Fitting a nanobody to a nucleoside 2-deoxyribosyltransferase

This site on a nucleoside 2-deoxyribosyltransferase posed a problem of mixed chemistry. Leucine and phenylalanine side chains lay among aspartates, histidines and exposed loop backbone, so a binder had to cover hydrophobic surface while leaving nearby polar groups with partners or access to water.

The target sequence: MTRLRIYTASKLHHAELWRQLRQDWPEFDWVSRWPTEHCGNIPDSDTFARWFWMQDIEDVSRCDVCVVFAVGDDHLRGALIEVGAAIALHKTVIVLGQHEDYGTWQWHSSVRRVRDLDELRTTLNLLAKHGVRGFAA

The starting nanobody: EVQLVESGGGVVQPGGSLRLSCVASRITKPLQVMAWYRQTPGNQRDWLATIYIKGSSSYADSVKGRFTVSRDNAKNTVYLQMNSLRPEDTALYYCRDELRGYWGQGTLVTVSS

Predicted starting complex, target first:
């Protein structure tokens, strides 16, 4: 509760970025769970996928801020659903990176863009200090 | 604007090795997240590897174990060491500044007997 709660959305292969930031930026509460973790005895992938998606959306609902990492020509499908959930739940969304073809959702008043990791950390710390409501105005 | 220039491409036999370099100029801040891609004619660019600020990296399954990305921050340079090259590795290789969106012009790698 005292640390800003961050949900991270990206392609799975960018998980290394989030692992590094958790170590380097301990002032934040990184609430997103790793997508590679398997539920124990799940007999089929559809059942596992259903449970995993329920947990991901729960984690979005618990966050203060959703950070989406969108780079290159990443085909963001699941991550955009998480962004949509964050917007609907009135969370602040921060876009990190340069994607060549963004949709118009980035113009929603809850969505911010940052240019690099330094600006990301500064923005997150401002949100932690002043609250997401005060920053978004 | 950041300028990225790749080099080190060439012709090599199957099983051979090459080291690609990507030198950045016109930068005002240190490089952060850098990546390598490749492209064959008629196809979209394929992601190969990403190197993060402290030198950790991630790889596409197709190159894992054969390619190694590394960086030299003093020279604003990123490298791609390519080992055990196969004919299907023949492509134009690009580096990219992932956060700022800058691409290099590419360097050609041809793997042929």

All structures and changes in binding described here were computed from predicted interfaces, and none was measured. Numbering runs sequentially along each chain and follows no antibody scheme.

At the start, the binder's Lys29 and Arg100 formed salt bridges with target Asp116, and its Lys54 with Asp24. Binder Tyr52 and Leu99 lay against target Leu17 and Phe69, respectively. Each new design made replacements in the working design, the best up to that point, and was compared with it.

The first replacement, S58R in CDR2, was predicted to stabilize the complex. Serine had hydrogen-bonded to the backbone of target His13. Arginine also bonded to that histidine, lay against it and reached target Asp73 and Asp74, where its positive charge plausibly helped. This became the working design.

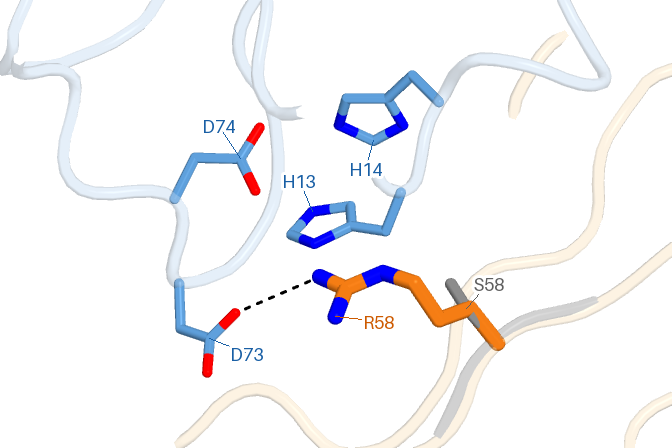
S58R near target His13, Asp73 and Asp74, with the old side chain gray, the new one orange and the target's residues blue. Dashes in these pictures mark polar contacts in a single prediction; the discussion ignores those that don't recur across predictions.

K54R + R58N, both in CDR2, underperformed in silico. Arg54 kept the salt bridge to target Asp24 but lost lysine's contact with Gln20. Asn58, short and neutral, bonded to the target's His13 backbone without pairing with Asp73 or Asp74. Either loss could have mattered.

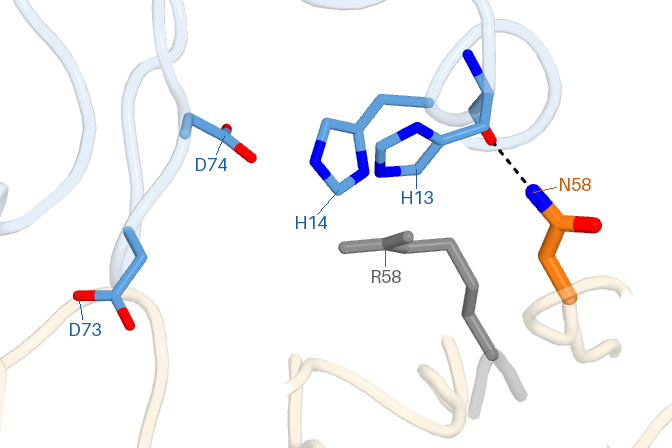
R58N beside target His13, Asp73 and Asp74.

E98N in CDR3 was predicted to be strongly deleterious. Glutamate had rested against target Val71 and hydrogen-bonded to the Gly72 backbone. Asparagine only grazed this loop, probably because it was too short, although the lost charge may also have counted.

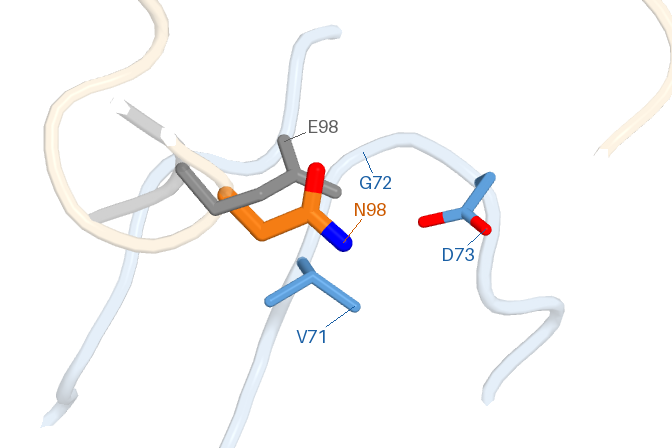
E98N at target Val71, Gly72 and Asp73.

Y52R + L99E underperformed by a wide margin in silico, and the binder could not be placed reliably. Tyr52 in CDR2 had contacted target His14 and Leu17, while Leu99 in CDR3 had nestled among target Phe69, Leu96, Asp116 and Leu117. Both replacements brought charge to hydrophobic surface, where shedding water is costly, but their effects could not be separated.

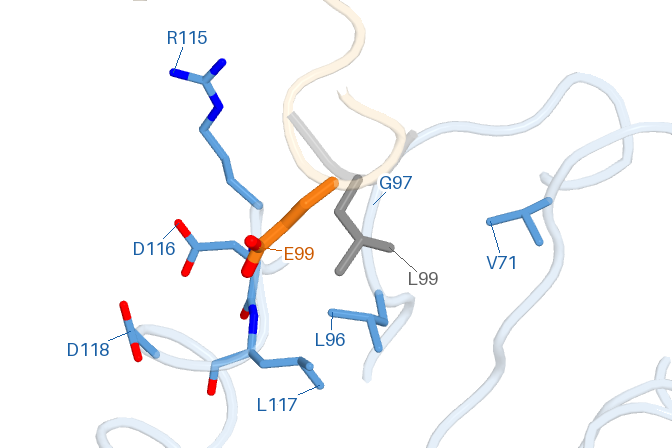
L99E laid onto the earlier pose, near target Leu96, Asp116 and Leu117.

S56Y + L99F was predicted to destabilize the complex severely, again leaving its geometry uncertain. Ser56 in CDR2 had only brushed target Glu16, whereas Leu99 was already closely surrounded. An aromatic ring may have been too bulky at either position.

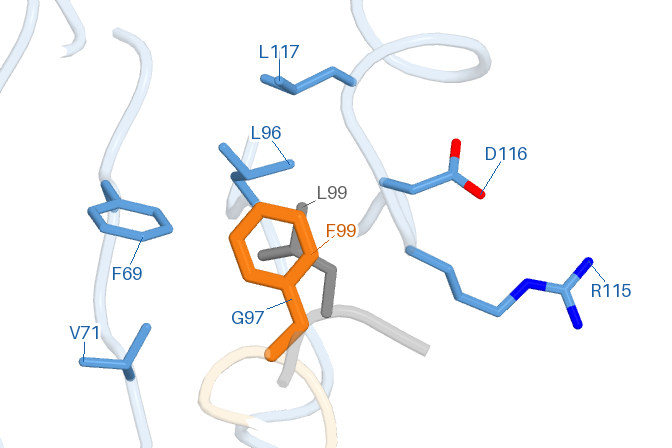
L99F among target Phe69, Leu96 and Leu117.

R100I + Y102P in CDR3 was also predicted to be highly deleterious, with no dependable binding arrangement. Arg100 had paired with target Asp116 and bonded through its backbone to Arg115, which Tyr102 scarcely reached. Isoleucine cannot form a salt bridge, and proline may have distorted the loop.

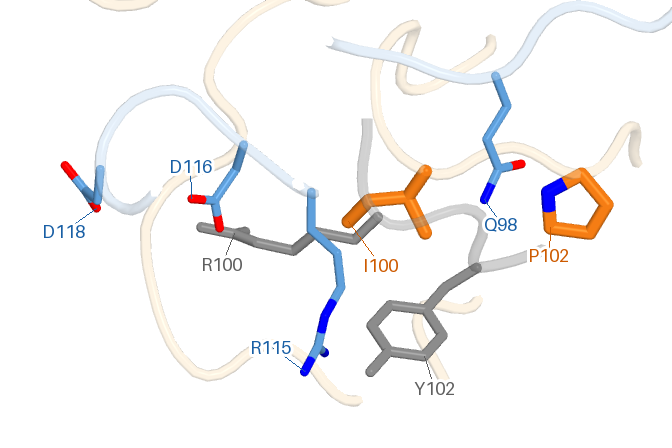
R100I + Y102P near target Arg115, Asp116 and Asp118.

On its own, Y52W underperformed badly in silico. Tryptophan kept the contact with target Leu17 and reached Phe69 and Leu117, but gave up tyrosine's hydrogen bond to His14. Binder Ile53 and Lys54 lost contacts too. The larger ring apparently disturbed a fit that its extra hydrophobic surface could not make up for.

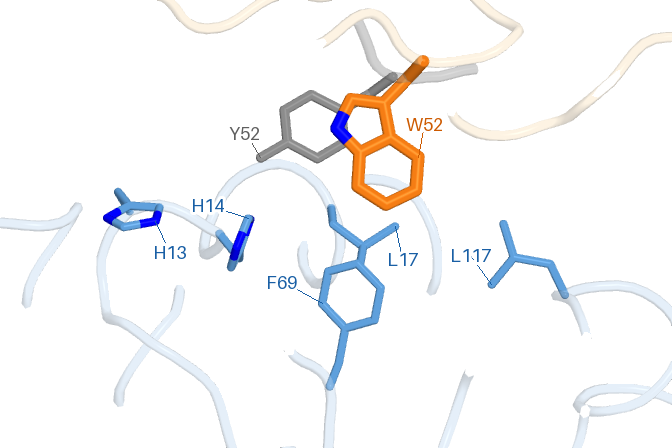
Y52W amid target His14, Leu17, Phe69 and Leu117.

For Q32M in CDR1, the prediction was a large destabilization, with no trustworthy placement of the binder. Glutamine had lain against target Leu117 and hydrogen-bonded to its backbone and to Asp118. Methionine is similar in size but lacks the amide, suggesting that the polar bonds were important.

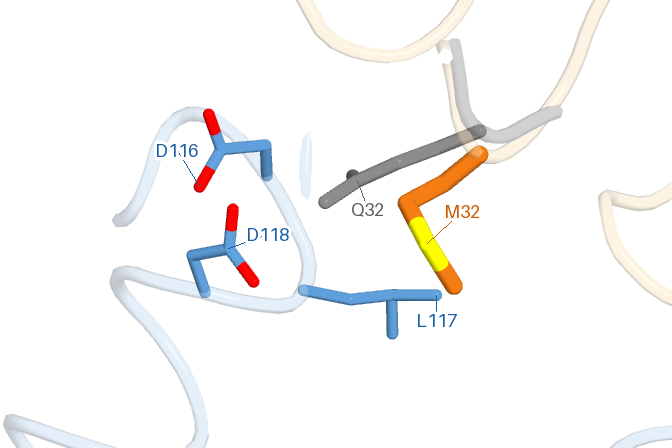
Q32M laid onto the earlier pose, beside target Leu117 and Asp118.

V33I + S56G outperformed the working design in silico. Val33 in CDR1 had made no lasting contact, whereas isoleucine, one carbon larger, reached target Leu17 and Phe69. Gly56 stayed at the margin, as serine had, and binder Lys54 gained a backbone hydrogen bond to target Gln20. Better hydrophobic filling and a freer CDR2 backbone were both plausible causes. The pair was carried forward.

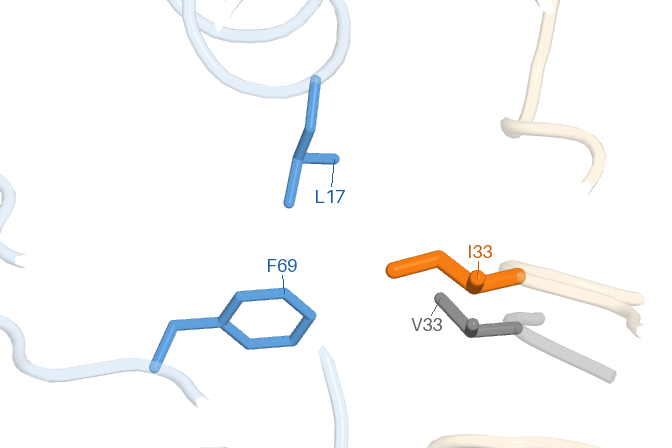
V33I next to target Leu17 and Phe69.

I53P + R58S in CDR2 was predicted to be beneficial. Proline touched target Leu117 more lightly than isoleucine had. Arg58 no longer showed its salt bridges in the working design, and serine still bonded to target His13, through the backbone. Binder Tyr52 gained a bond to that backbone as well, and framework residues Tyr37 and Trp47 settled against target Gly72, hinting at a better-seated binder. Both replacements were kept.

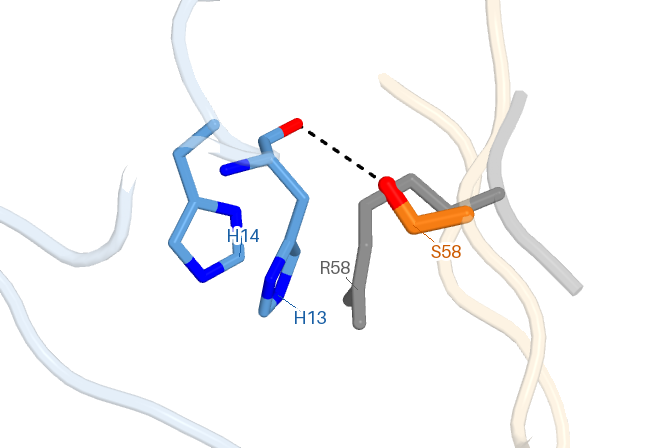
R58S beside target His13 and His14.

G55N + L99I was predicted to destabilize the complex. Asn55 in CDR2 lost glycine's backbone hydrogen bond to target Gln20. Ile99 gained a backbone bond to target Gln98 but no longer touched Leu117, and the binder's framework lost contact with Gly72 and Asp73. Glycine's flexibility or leucine's shape may have been missed.

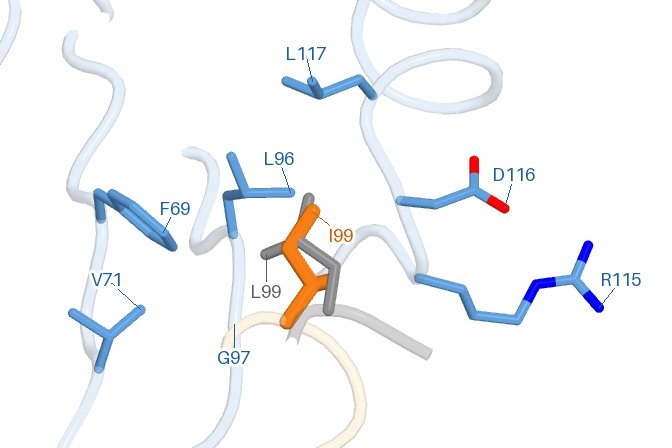
L99I among target Phe69, Leu96 and Leu117.

P53S underperformed sharply in silico. Neither proline nor serine made much contact with the target, so direct interactions explained little. Binder Tyr52 lost its bond to the target's His13 backbone, and Trp47 shifted away from Gly72 and Asp73. Proline's rigid ring may have been holding CDR2 in a useful shape.

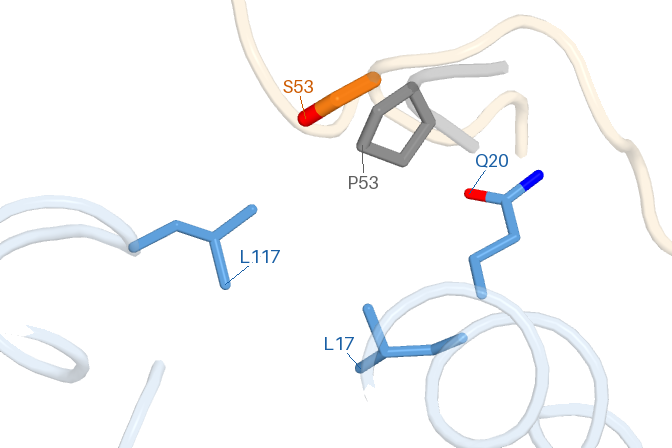
P53S near target Leu17, Gln20 and Leu117.

A strongly deleterious effect was predicted for K29L + L99D. Leu29 in CDR1 could not maintain the salt bridge to target Asp116. Asp99 bonded to the target's Leu117 backbone but lost Phe69, and put a negative charge close to Asp116. Both replacements probably suited this acidic edge poorly.

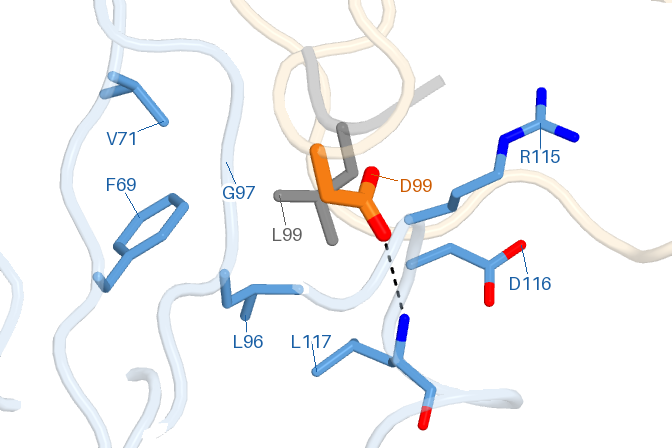
L99D among target Phe69, Leu96, Asp116 and Leu117.

S58R, made in the current working design, was predicted to be neutral. Arginine again paired with target Asp73 and Asp74, while binder Tyr37 lost its contact with Gly72. Salt bridges that had accompanied a gain earlier brought none here, so serine stayed. The result also pointed to I53P as the source of the gain from I53P + R58S.

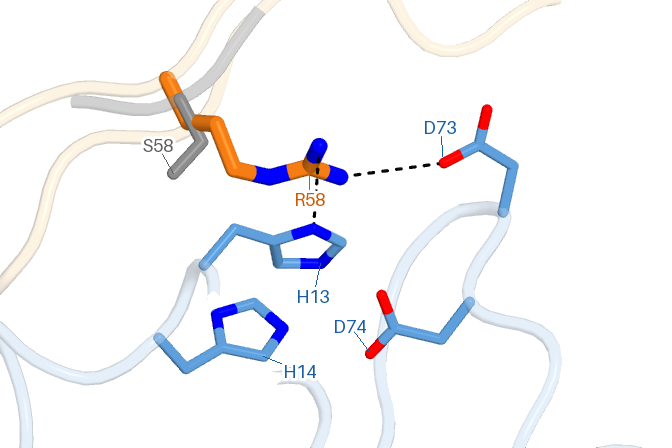
S58R with target His13, Asp73 and Asp74.

I33M + R100D was predicted to destabilize the complex greatly. Met33 kept the contacts with target Leu17 and Phe69 and added Leu117. Arg100 had paired with target Asp116 and Asp118, but aspartate made no persistent contact. Charge repulsion was the likelier cause, although methionine was not tested alone.

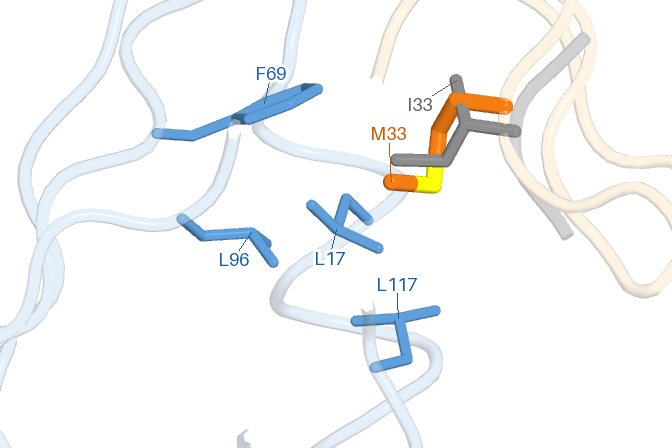
I33M beside target Leu17, Phe69 and Leu117.

With K29M + K54N, the binder underperformed heavily in silico. Met29 lost the salt bridge to target Asp116, and Asn54 lost the one to Asp24, touching only Gln20. Removing positive charge opposite these aspartates probably explained the decline, though each replacement's share was unknown.

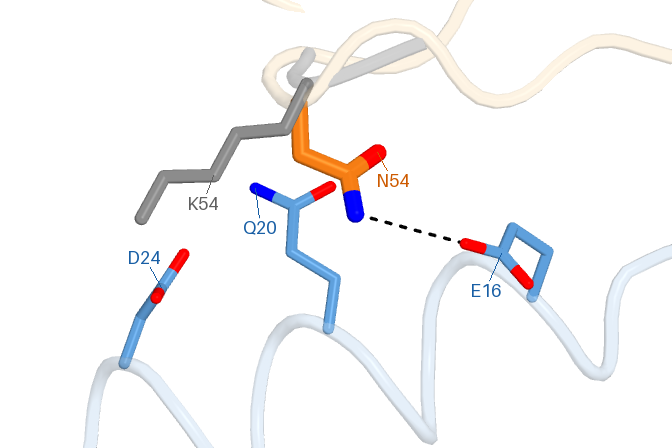
K54N near target Glu16, Gln20 and Asp24.

P30K + S58R was predicted to be neutral. Neither proline nor lysine at position 30 in CDR1 engaged the target consistently. Arg58 lay against target His13 without forming salt bridges, and binder Lys29 lost its pairing with Asp116. The added charges found no partners, and the working design was retained.

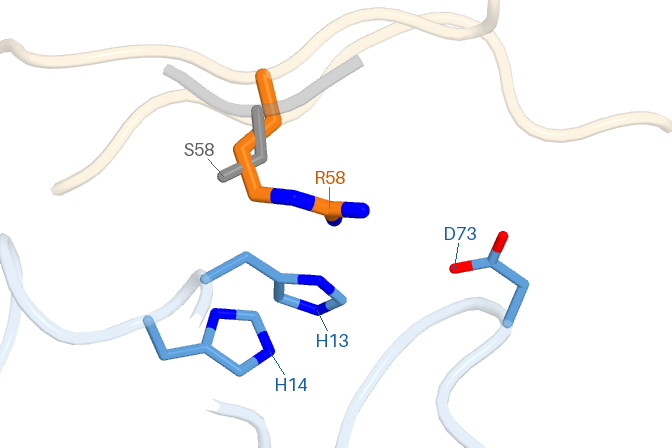
S58R near target His13, His14 and Asp73.

The best design overall carried V33I + I53P + S56G, with position 58 back at its original serine. It far outperformed the starting nanobody in silico, and its interface was predicted with confidence.

The final sequence: EVQLVESGGGVVQPGGSLRLSCVASRITKPLQIMAWYRQTPGNQRDWLATIYPKGGSSYADSVKGRFTVSRDNAKNTVYLQMNSLRPEDTALYYCRDELRGYWGQGTLVTVSS

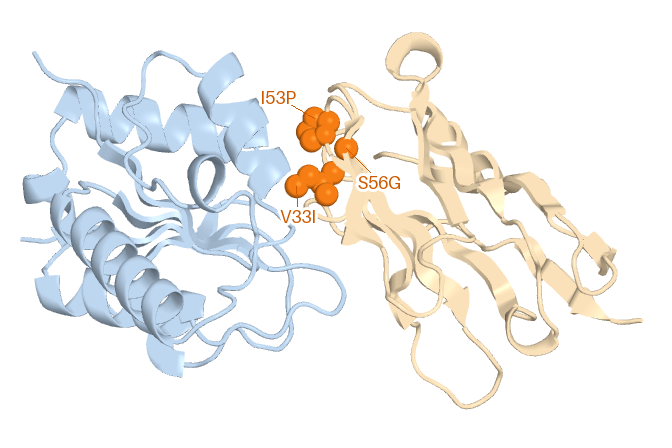
The final complex, with the target pale blue, the binder pale orange and the side chains that differ from the start as orange spheres.

For this target, the predictions favored closely fitted aliphatic side chains at the hydrophobic center: binder Ile33 against target Leu17 and Phe69, and binder Leu99 among Phe69, Leu96 and Leu117. Around them they favored groups that combine packing with hydrogen bonding, namely binder Tyr52 at target His13 and His14 and binder Gln32 at target Leu117. Position 98 did better with glutamate than with the shorter asparagine beside target Val71.

At the acidic rim, the predictions favored positive charge, with binder Lys29 and Arg100 facing target Asp116 and Asp118, and binder Lys54 facing Asp24. In CDR2 they favored proline at 53, apparently for loop shape, with glycines at 55 and 56, while 58 finally accepted serine or arginine. The changes to avoid were tryptophan at 52, methionine at 32, serine at 53, charge or extra bulk at 99, and loss of the basic residues at the rim. Support for the last two, as for Ile33 and the glycines, came only from paired replacements and was less certain.